Mutating a nanobody against a Lacticaseibacillus LSM domain-containing protein

Target, an LSM domain-containing protein from Lacticaseibacillus (possibly one domain of it): MNLDKYLFKNVRLTFSDGQILVGYIDDVTEAYDNENNEQSMTIIPAEGSLKGRPVEVFKSEIETVS

Starting nanobody: DVQLVESGGGLVQAGGSLGLSCAASGTIYRIYAMGWYRQAPGKQREMVATSFSDGRTKYADSAKGRFTISRDNAKNTVYLQMNSLKPEDTAVYYCNYRLPVSPYMRLIYWGQGTQVTVSS

Backbone model:
Amino acid sequence: MNLDKYLFKNVRLTFSDGQILVGYIDDVTEAYDNENNEQSMTIIPAEGSLKGRPVEVFKSEIETVS
Amino acid sequence: DVQLVESGGGLVQAGGSLGLSCAASGTIYRIYAMGWYRQAPGKQREMVATSFSDGRTKYADSAKGRFTISRDNAKNTVYLQMNSLKPEDTAVYYCNYRLPVSPYMRLIYWGQGTQVTVSS
Repeated sequence: MNLDKYLFKNVRLTFSDGQILVGYIDDVTEAYDNENNEQSMTIIPAEGSLKGRPVEVFKSEIETVS
Repeated sequence: DVQLVESGGGLVQAGGSLGLSCAASGTIYRIYAMGWYRQAPGKQREMVATSFSDGRTKYADSAKGRFTISRDNAKNTVYLQMNSLKPEDTAVYYCNYRLPVSPYMRLIYWGQGTQVTVSS
């Protein structure tokens, strides 16, 4: 899964424990720029306690993107 | 909540040196990463250097050999020593801290930015 295709899109993320995060992807960090050489993306949640605050998630932490 | 304050920016001659610092206020018991980014007019913000909690560092190619990131965990402060400065290093420099808020998420805090201007 290449995270670049989600840049500037609204997405719904799911995690292995069933948590859901819905929001806008305003940045993708390439693997070279991260400690574990994996992509991450910045999501701005549209709802919930973190609404409007930039949150980083790593590629390996995401179960699904829709 | 956490607030980040950058300092150390200014005007410097090409070939010169400048040290930046970024201090976090508030109670912080865990930081995943502390980093420096920069944005020149009309360009995208780019990573310059990142210090991870395990002691590893990463540098952009443009910064390697000239810039050094360091941190003082007791003060929740990250530093950027910039040597051999070039006019193309002119930018607003931002620090950010990435703090874990769940197993899957890190909240990103950004500073207000500090201007670095390198004259020829």

The site combines acidic patches, around target Asp33 and Glu35 and around target Glu56 and Glu61, with the nonpolar target residues Phe15, Leu21 and Val55. The nanobody's CDR2 faces the first patch, while CDR3 runs alongside target Pro54 to Glu56. All structures and binding effects here are predictions from modelled interfaces, not measurements.

Numbering is sequential along each chain and follows no antibody scheme. Residues belong to the nanobody unless marked as the target's. Each candidate is made from and compared with the template, the best design so far, which is initially the starting nanobody.

Phe52 in CDR2 rests against target Asn34 and Glu35. Tyr104 in CDR3 contacts target Phe15, Asp17 and Glu61 and hydrogen-bonds to target Ser16 and Asp17. What does F52Y/Y104L do?

Result: It is predicted to weaken binding. Tyr52 adds hydrogen bonds to the backbone of target Asp33 and Glu35, while Leu104 keeps the packing but has no hydroxyl for hydrogen bonding. The loss at 104 may outweigh the gain at 52.

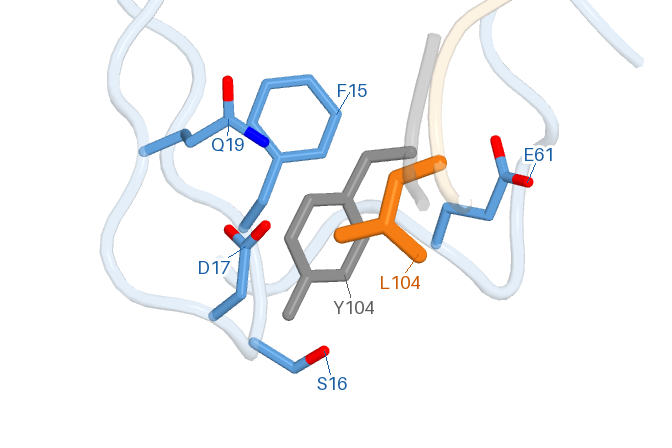
Y104L, with the old side chain gray, the new one orange, and target Phe15, Ser16, Asp17, Gln19 and Glu61 blue. The close-ups each come from a single predicted structure, whose polar contacts are dashed; only those that persist from model to model count as bonds in the text.

Lys58 in CDR2 hydrogen-bonds to target Asn37, and Leu107 in CDR3 lies against target Arg53. How does K58L/L107W fare?

Result: It underperforms severely in silico, and the nanobody cannot be placed reliably on the target. Losing a polar contact or crowding CDR3 with tryptophan could be responsible, but there are no dependable contacts to check.

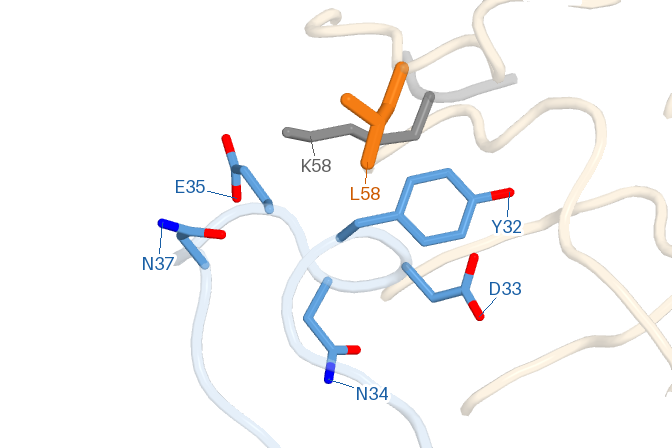
K58L beside target Tyr32 to Glu35 and Asn37.

Pro103 in CDR3 only grazes target Glu61, while Leu107 leans on target Arg53. What follows when P103Y/L107F makes both aromatic?

Result: The modelled interface deteriorates. Tyr103 meets target Glu61, and Phe107 spreads over target Leu50, Arg53 and Val55. However, Arg106 loses its salt bridge to target Glu61 and a hydrogen bond to the backbone of target Glu56, and Ile108 loses its packing against target Pro54. The rings seem to gain contact at their neighbours' expense.

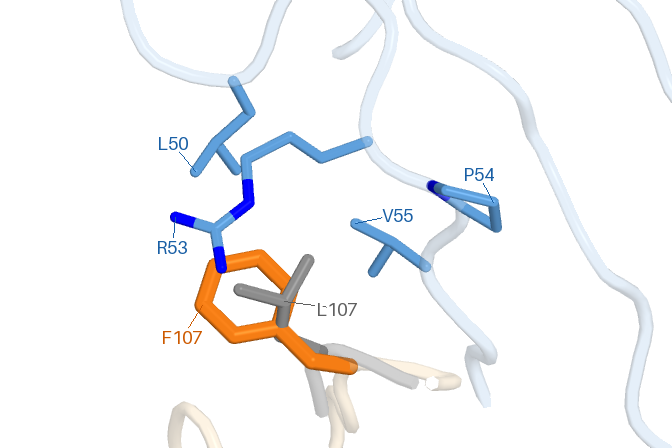
L107F with target Leu50, Arg53, Pro54 and Val55.

Arg56 in CDR2 touches target Glu35, and Met105 in CDR3 covers target Leu21 and Val55. What is the effect of R56Y/M105I?

Result: The pair is predicted to impair binding. Tyr56 still touches target Glu35, while Ile105 keeps target Val55 but loses Leu21. A shorter, branched side chain may span this nonpolar patch less well than flexible methionine.

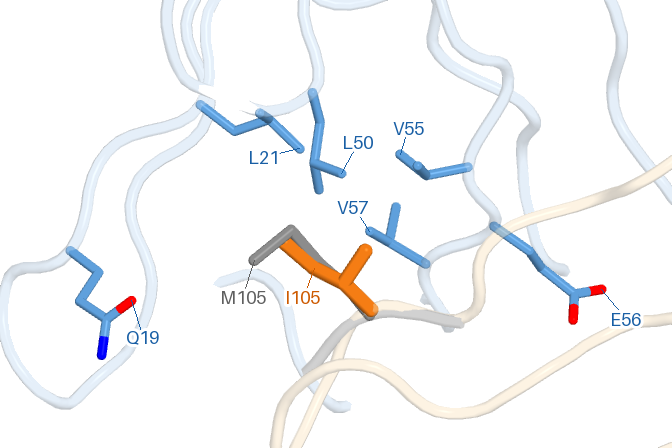
M105I among target residues including Gln19, Leu21 and Val55.

Arg106 in CDR3 pairs its backbone with target Glu56, forms salt bridges with target Glu56 and Glu61, and rests on target Phe58. Phe52 contacts target Asn34 and Glu35. What happens with F52P/R106T?

Result: This candidate is predicted to be strongly deleterious and yields no trustworthy bound arrangement. Threonine cannot supply the salt bridges, and proline removes an aromatic surface while constraining the backbone, so either could be the cause.

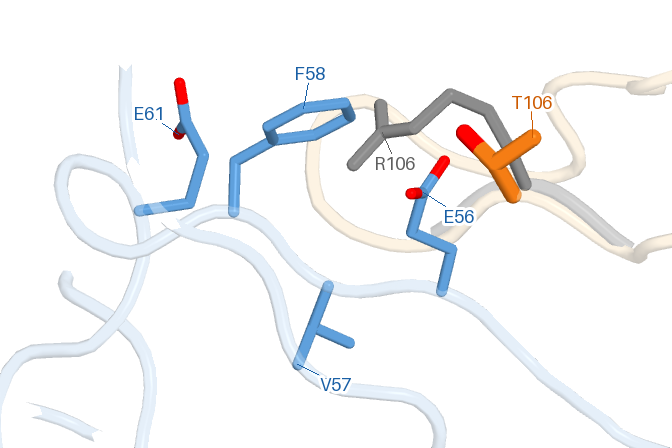
R106T near target Glu56, Val57, Phe58 and Glu61.

With Phe52 against target Asn34 and Glu35, and Leu107 against target Arg53, how does F52W/L107V compare?

Result: It is predicted to strengthen binding and becomes the template. Trp52 keeps the same partners, Val107 only brushes the target, and Arg56 gains a salt bridge to target Glu35. The broader ring may cover its patch better, although the two mutations' contributions cannot be separated.

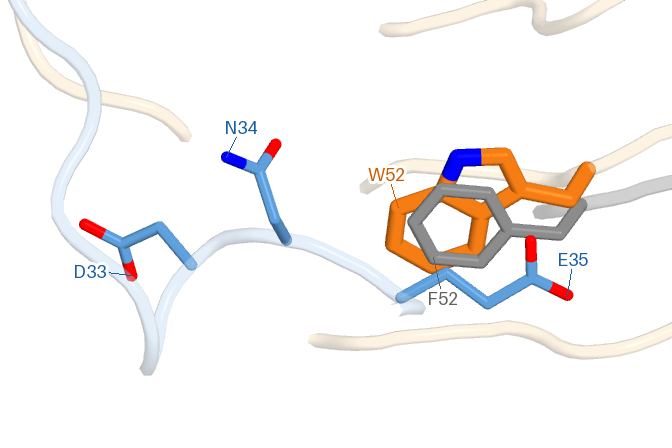
F52W with target Asp33, Asn34 and Glu35.

Tyr32 in CDR1 lies against target Phe58, and Pro103 skims target Glu61. What comes of Y32L/P103H?

Result: Binding is predicted to weaken. Neither new residue keeps a consistent hold on the target, and Arg106 loses its salt bridge to target Glu61. Since Tyr32 and Arg106 both touch target Phe58, the tyrosine may help organize this region.

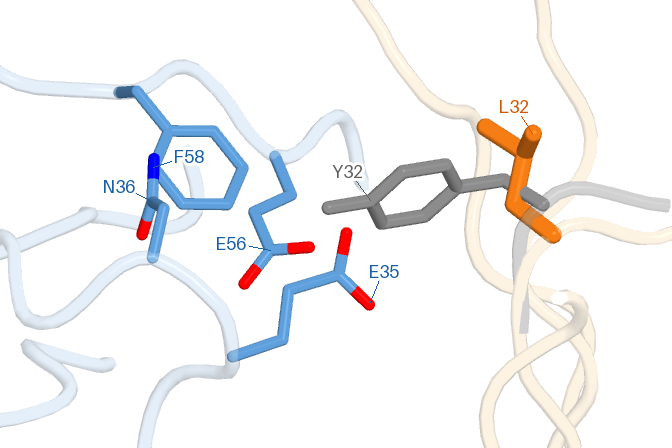
Y32L near target Glu35, Asn36, Glu56 and Phe58.

Arg106 bridges target Glu56 and Glu61, whereas Pro103 hardly reaches the latter. What if P103R/R106F relocates the positive charge?

Result: The change is predicted to be roughly neutral, and the template stays. Arg103 takes over the salt bridge to target Glu61, while Phe106 retains the backbone pairing and the contact with target Phe58. One mutation plausibly compensates for the other.

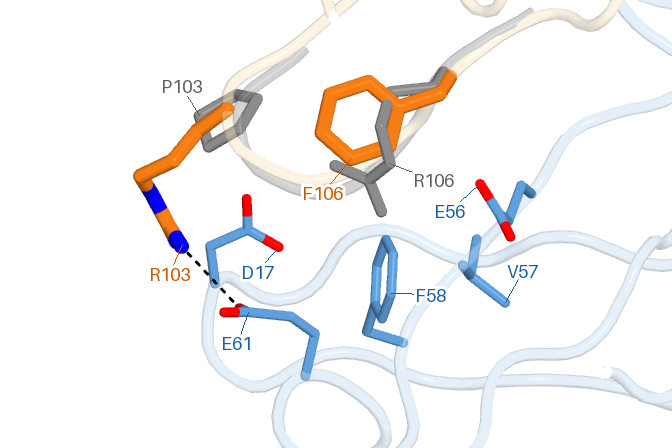
P103R/R106F with target Asp17, Glu56, Phe58 and Glu61.

Ile108 in CDR3 sits against target Thr42, Pro54 and Glu56, with a backbone hydrogen bond to that proline. Pro103 lies at the edge of target Glu61. How does P103K/I108E perform?

Result: The modelled interface holds about level, so the template is kept. Lys103 scarcely engages target Glu61. Glu108 preserves the backbone bond and hydrogen-bonds to target Thr42, perhaps offsetting its reduced packing.

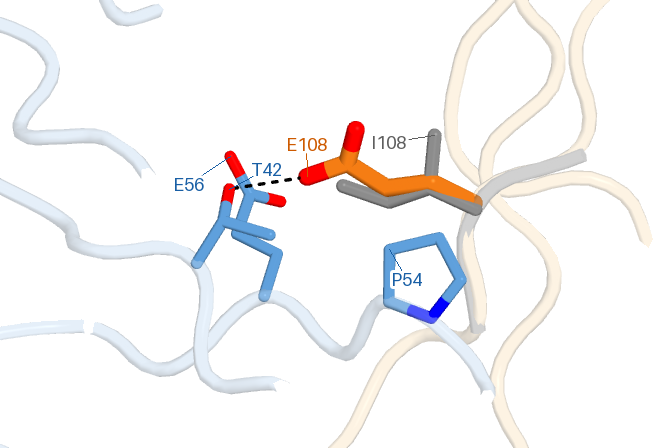
I108E beside target Thr42, Pro54 and Glu56.

Asp54 in CDR2 sits near target Glu35, which is also negative, and Tyr109 in CDR3 lies against and hydrogen-bonds to target Arg53. What does D54K/Y109K do?

Result: It is predicted to impair binding greatly, with no reliable placement of the nanobody. Lysine at 54 looks suitable by charge, but lysine at 109 may repel target Arg53 and mask any benefit.

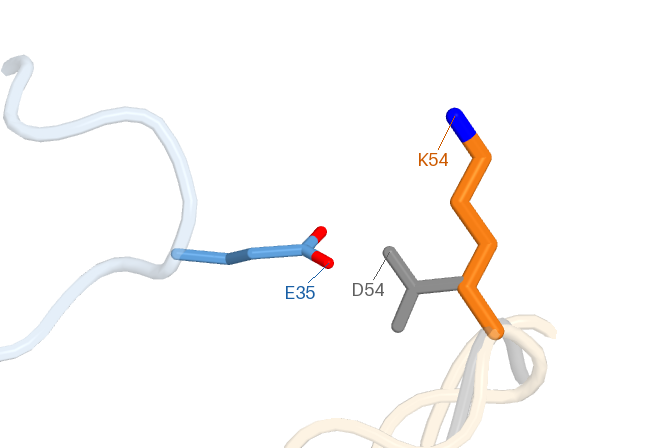
D54K laid onto the template's pose, with target Glu35.

Arg98 in CDR3 forms a salt bridge with target Glu56, which Arg106 also engages, along with target Glu61. What is expected of R98S/R106K?

Result: Binding is predicted to weaken sharply, and no convincing complex emerges. Serine removes one charge, and lysine keeps the other but lacks arginine's broad hydrogen-bonding group. Together they probably loosen the grip on target Glu56.

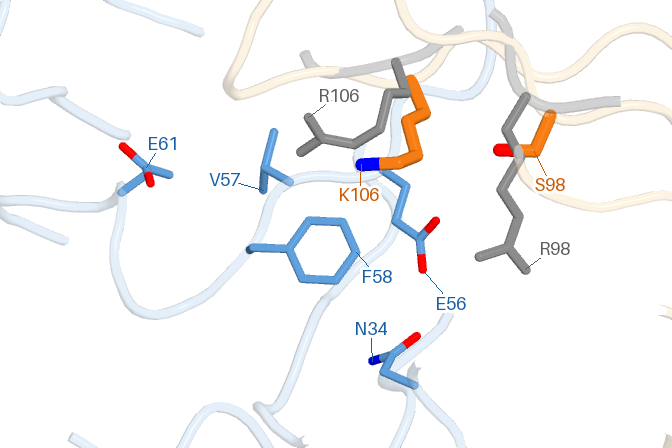
R98S/R106K with target Asn34, Glu56, Phe58 and Glu61.

Val101 in CDR3 lightly touches target Leu50. Tyr104 covers target Phe15, Asp17 and Glu61 and hydrogen-bonds to target Ser16. How does V101A/Y104G fare?

Result: It underperforms in silico. Ala101 has no lasting contact, and Gly104 makes only glancing ones. Removing the ring likely leaves this surface poorly covered, despite new contacts from Pro103 and Met105 to target Gln19.

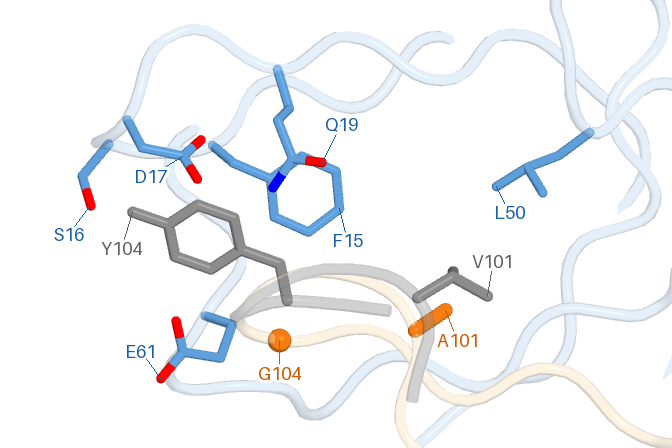
V101A/Y104G with target Phe15, Ser16, Asp17, Leu50 and Glu61.

Tyr104 has those same partners, and Ile108 contacts target Thr42, Pro54 and Glu56. What follows from Y104I/I108Q?

Result: The pair is predicted to be deleterious. Ile104 touches target Phe15 and Glu61 but loses Ser16 and Asp17. Gln108 makes the same contacts as the glutamate in the earlier neutral candidate, which points to losing Tyr104 as the likelier cost.

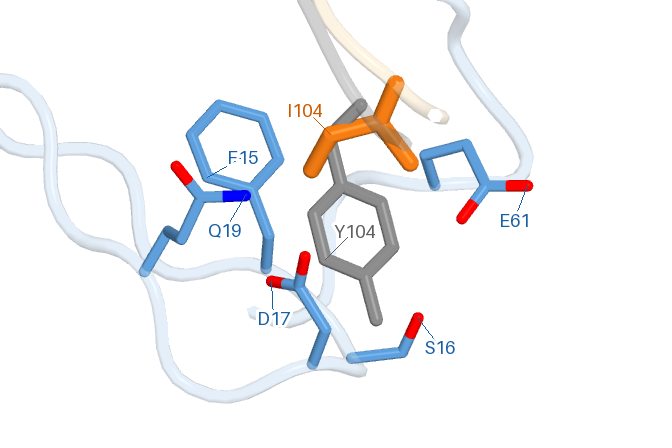
Y104I near target Phe15, Ser16, Asp17, Gln19 and Glu61.

Neither Arg30 in CDR1 nor Pro100 in CDR3 consistently contacts the target. What is the effect of R30G/P100S?

Result: This candidate outperforms the template in silico and replaces it. Gly30 and Ser100 also lack stable target contacts, and Lys58 loses its packing against target Asp33, so the contacts do not explain the gain. Altered loop flexibility is one possibility.

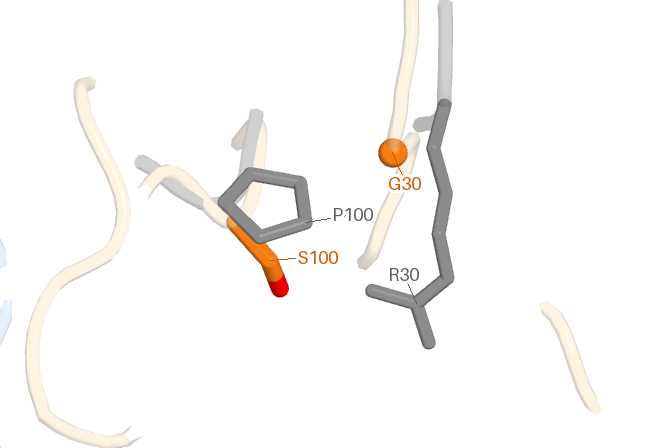
R30G/P100S, with no target residue close enough to draw.

Asp54 remains near the like charge of target Glu35, which Arg56 touches and holds in a salt bridge. What happens with D54S/R56I?

Result: The modelled interface improves, and both mutations join the template. Ser54 hydrogen-bonds to target Glu35, and Ile56 rests against it. Replacing repulsion with a hydrogen bond may be worth more than the lost salt bridge.

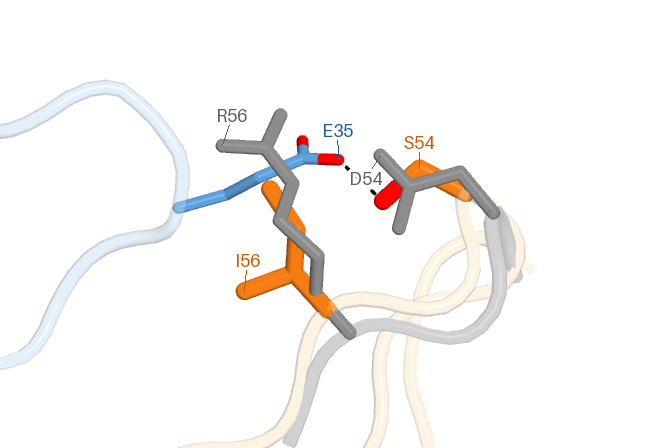
D54S/R56I beside target Glu35.

Lys58 now hydrogen-bonds to target Asn37 and to the backbone of target Tyr32 and Asn34. Arg106 still bridges target Glu56 and Glu61. How does K58H/R106W compare?

Result: It is predicted to weaken binding substantially. His58 only brushes target Tyr32 and Asp33. Trp106 keeps the backbone pairing and lies against target Glu56 and Phe58, but the salt bridges are gone. Unlike P103R/R106F, this candidate supplies no replacement charge and also gives up the hydrogen bonds of Lys58, which may explain the difference.

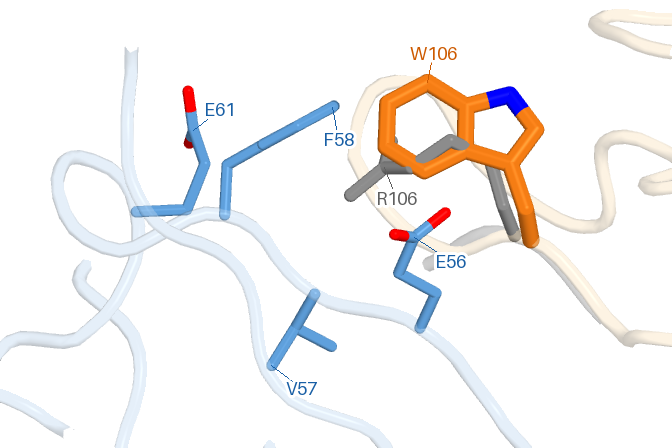
R106W with target Glu56, Val57, Phe58 and Glu61.

The best design carries R30G/F52W/D54S/R56I/P100S/L107V and is predicted to bind far better than the start, through a confidently modelled interface.

Its sequence: DVQLVESGGGLVQAGGSLGLSCAASGTIYGIYAMGWYRQAPGKQREMVATSWSSGITKYADSAKGRFTISRDNAKNTVYLQMNSLKPEDTAVYYCNYRLSVSPYMRVIYWGQGTQVTVSS

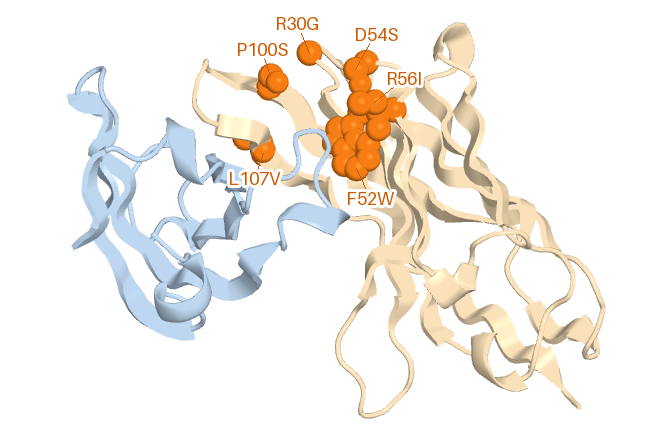
The whole final complex, with the target pale blue, the nanobody pale orange and side chains that differ from the start as orange spheres.

Against this target, the predictions favor a CDR3 whose backbone pairs with target Glu56 and Pro54 through positions 106 and 108, with Arg98 and Arg106 supplying positive charge to the patch formed by target Glu56 and Glu61. Arginine at 103 may partly stand in for Arg106. They also favor tyrosine's ring and hydroxyl at 104 and a long, flexible nonpolar side chain at 105, while 108 appears able to accept a polar one.

In CDR2, the preferred combination surrounds target Glu35 with a large aromatic at 52, a small neutral hydrogen-bond donor at 54 and a nonpolar residue at 56, and keeps Lys58 for target Asn37 and the nearby backbone. The nanobody's Tyr32 is retained against target Phe58, and Gly30 with Ser100 is favored without steady target contact.

The predictions argue against bulky aromatics at 107, uncompensated loss of the CDR3 arginines, and like charges facing target Glu35 or Arg53. Because every mutation comes paired with another, each of these single-position preferences remains an inference.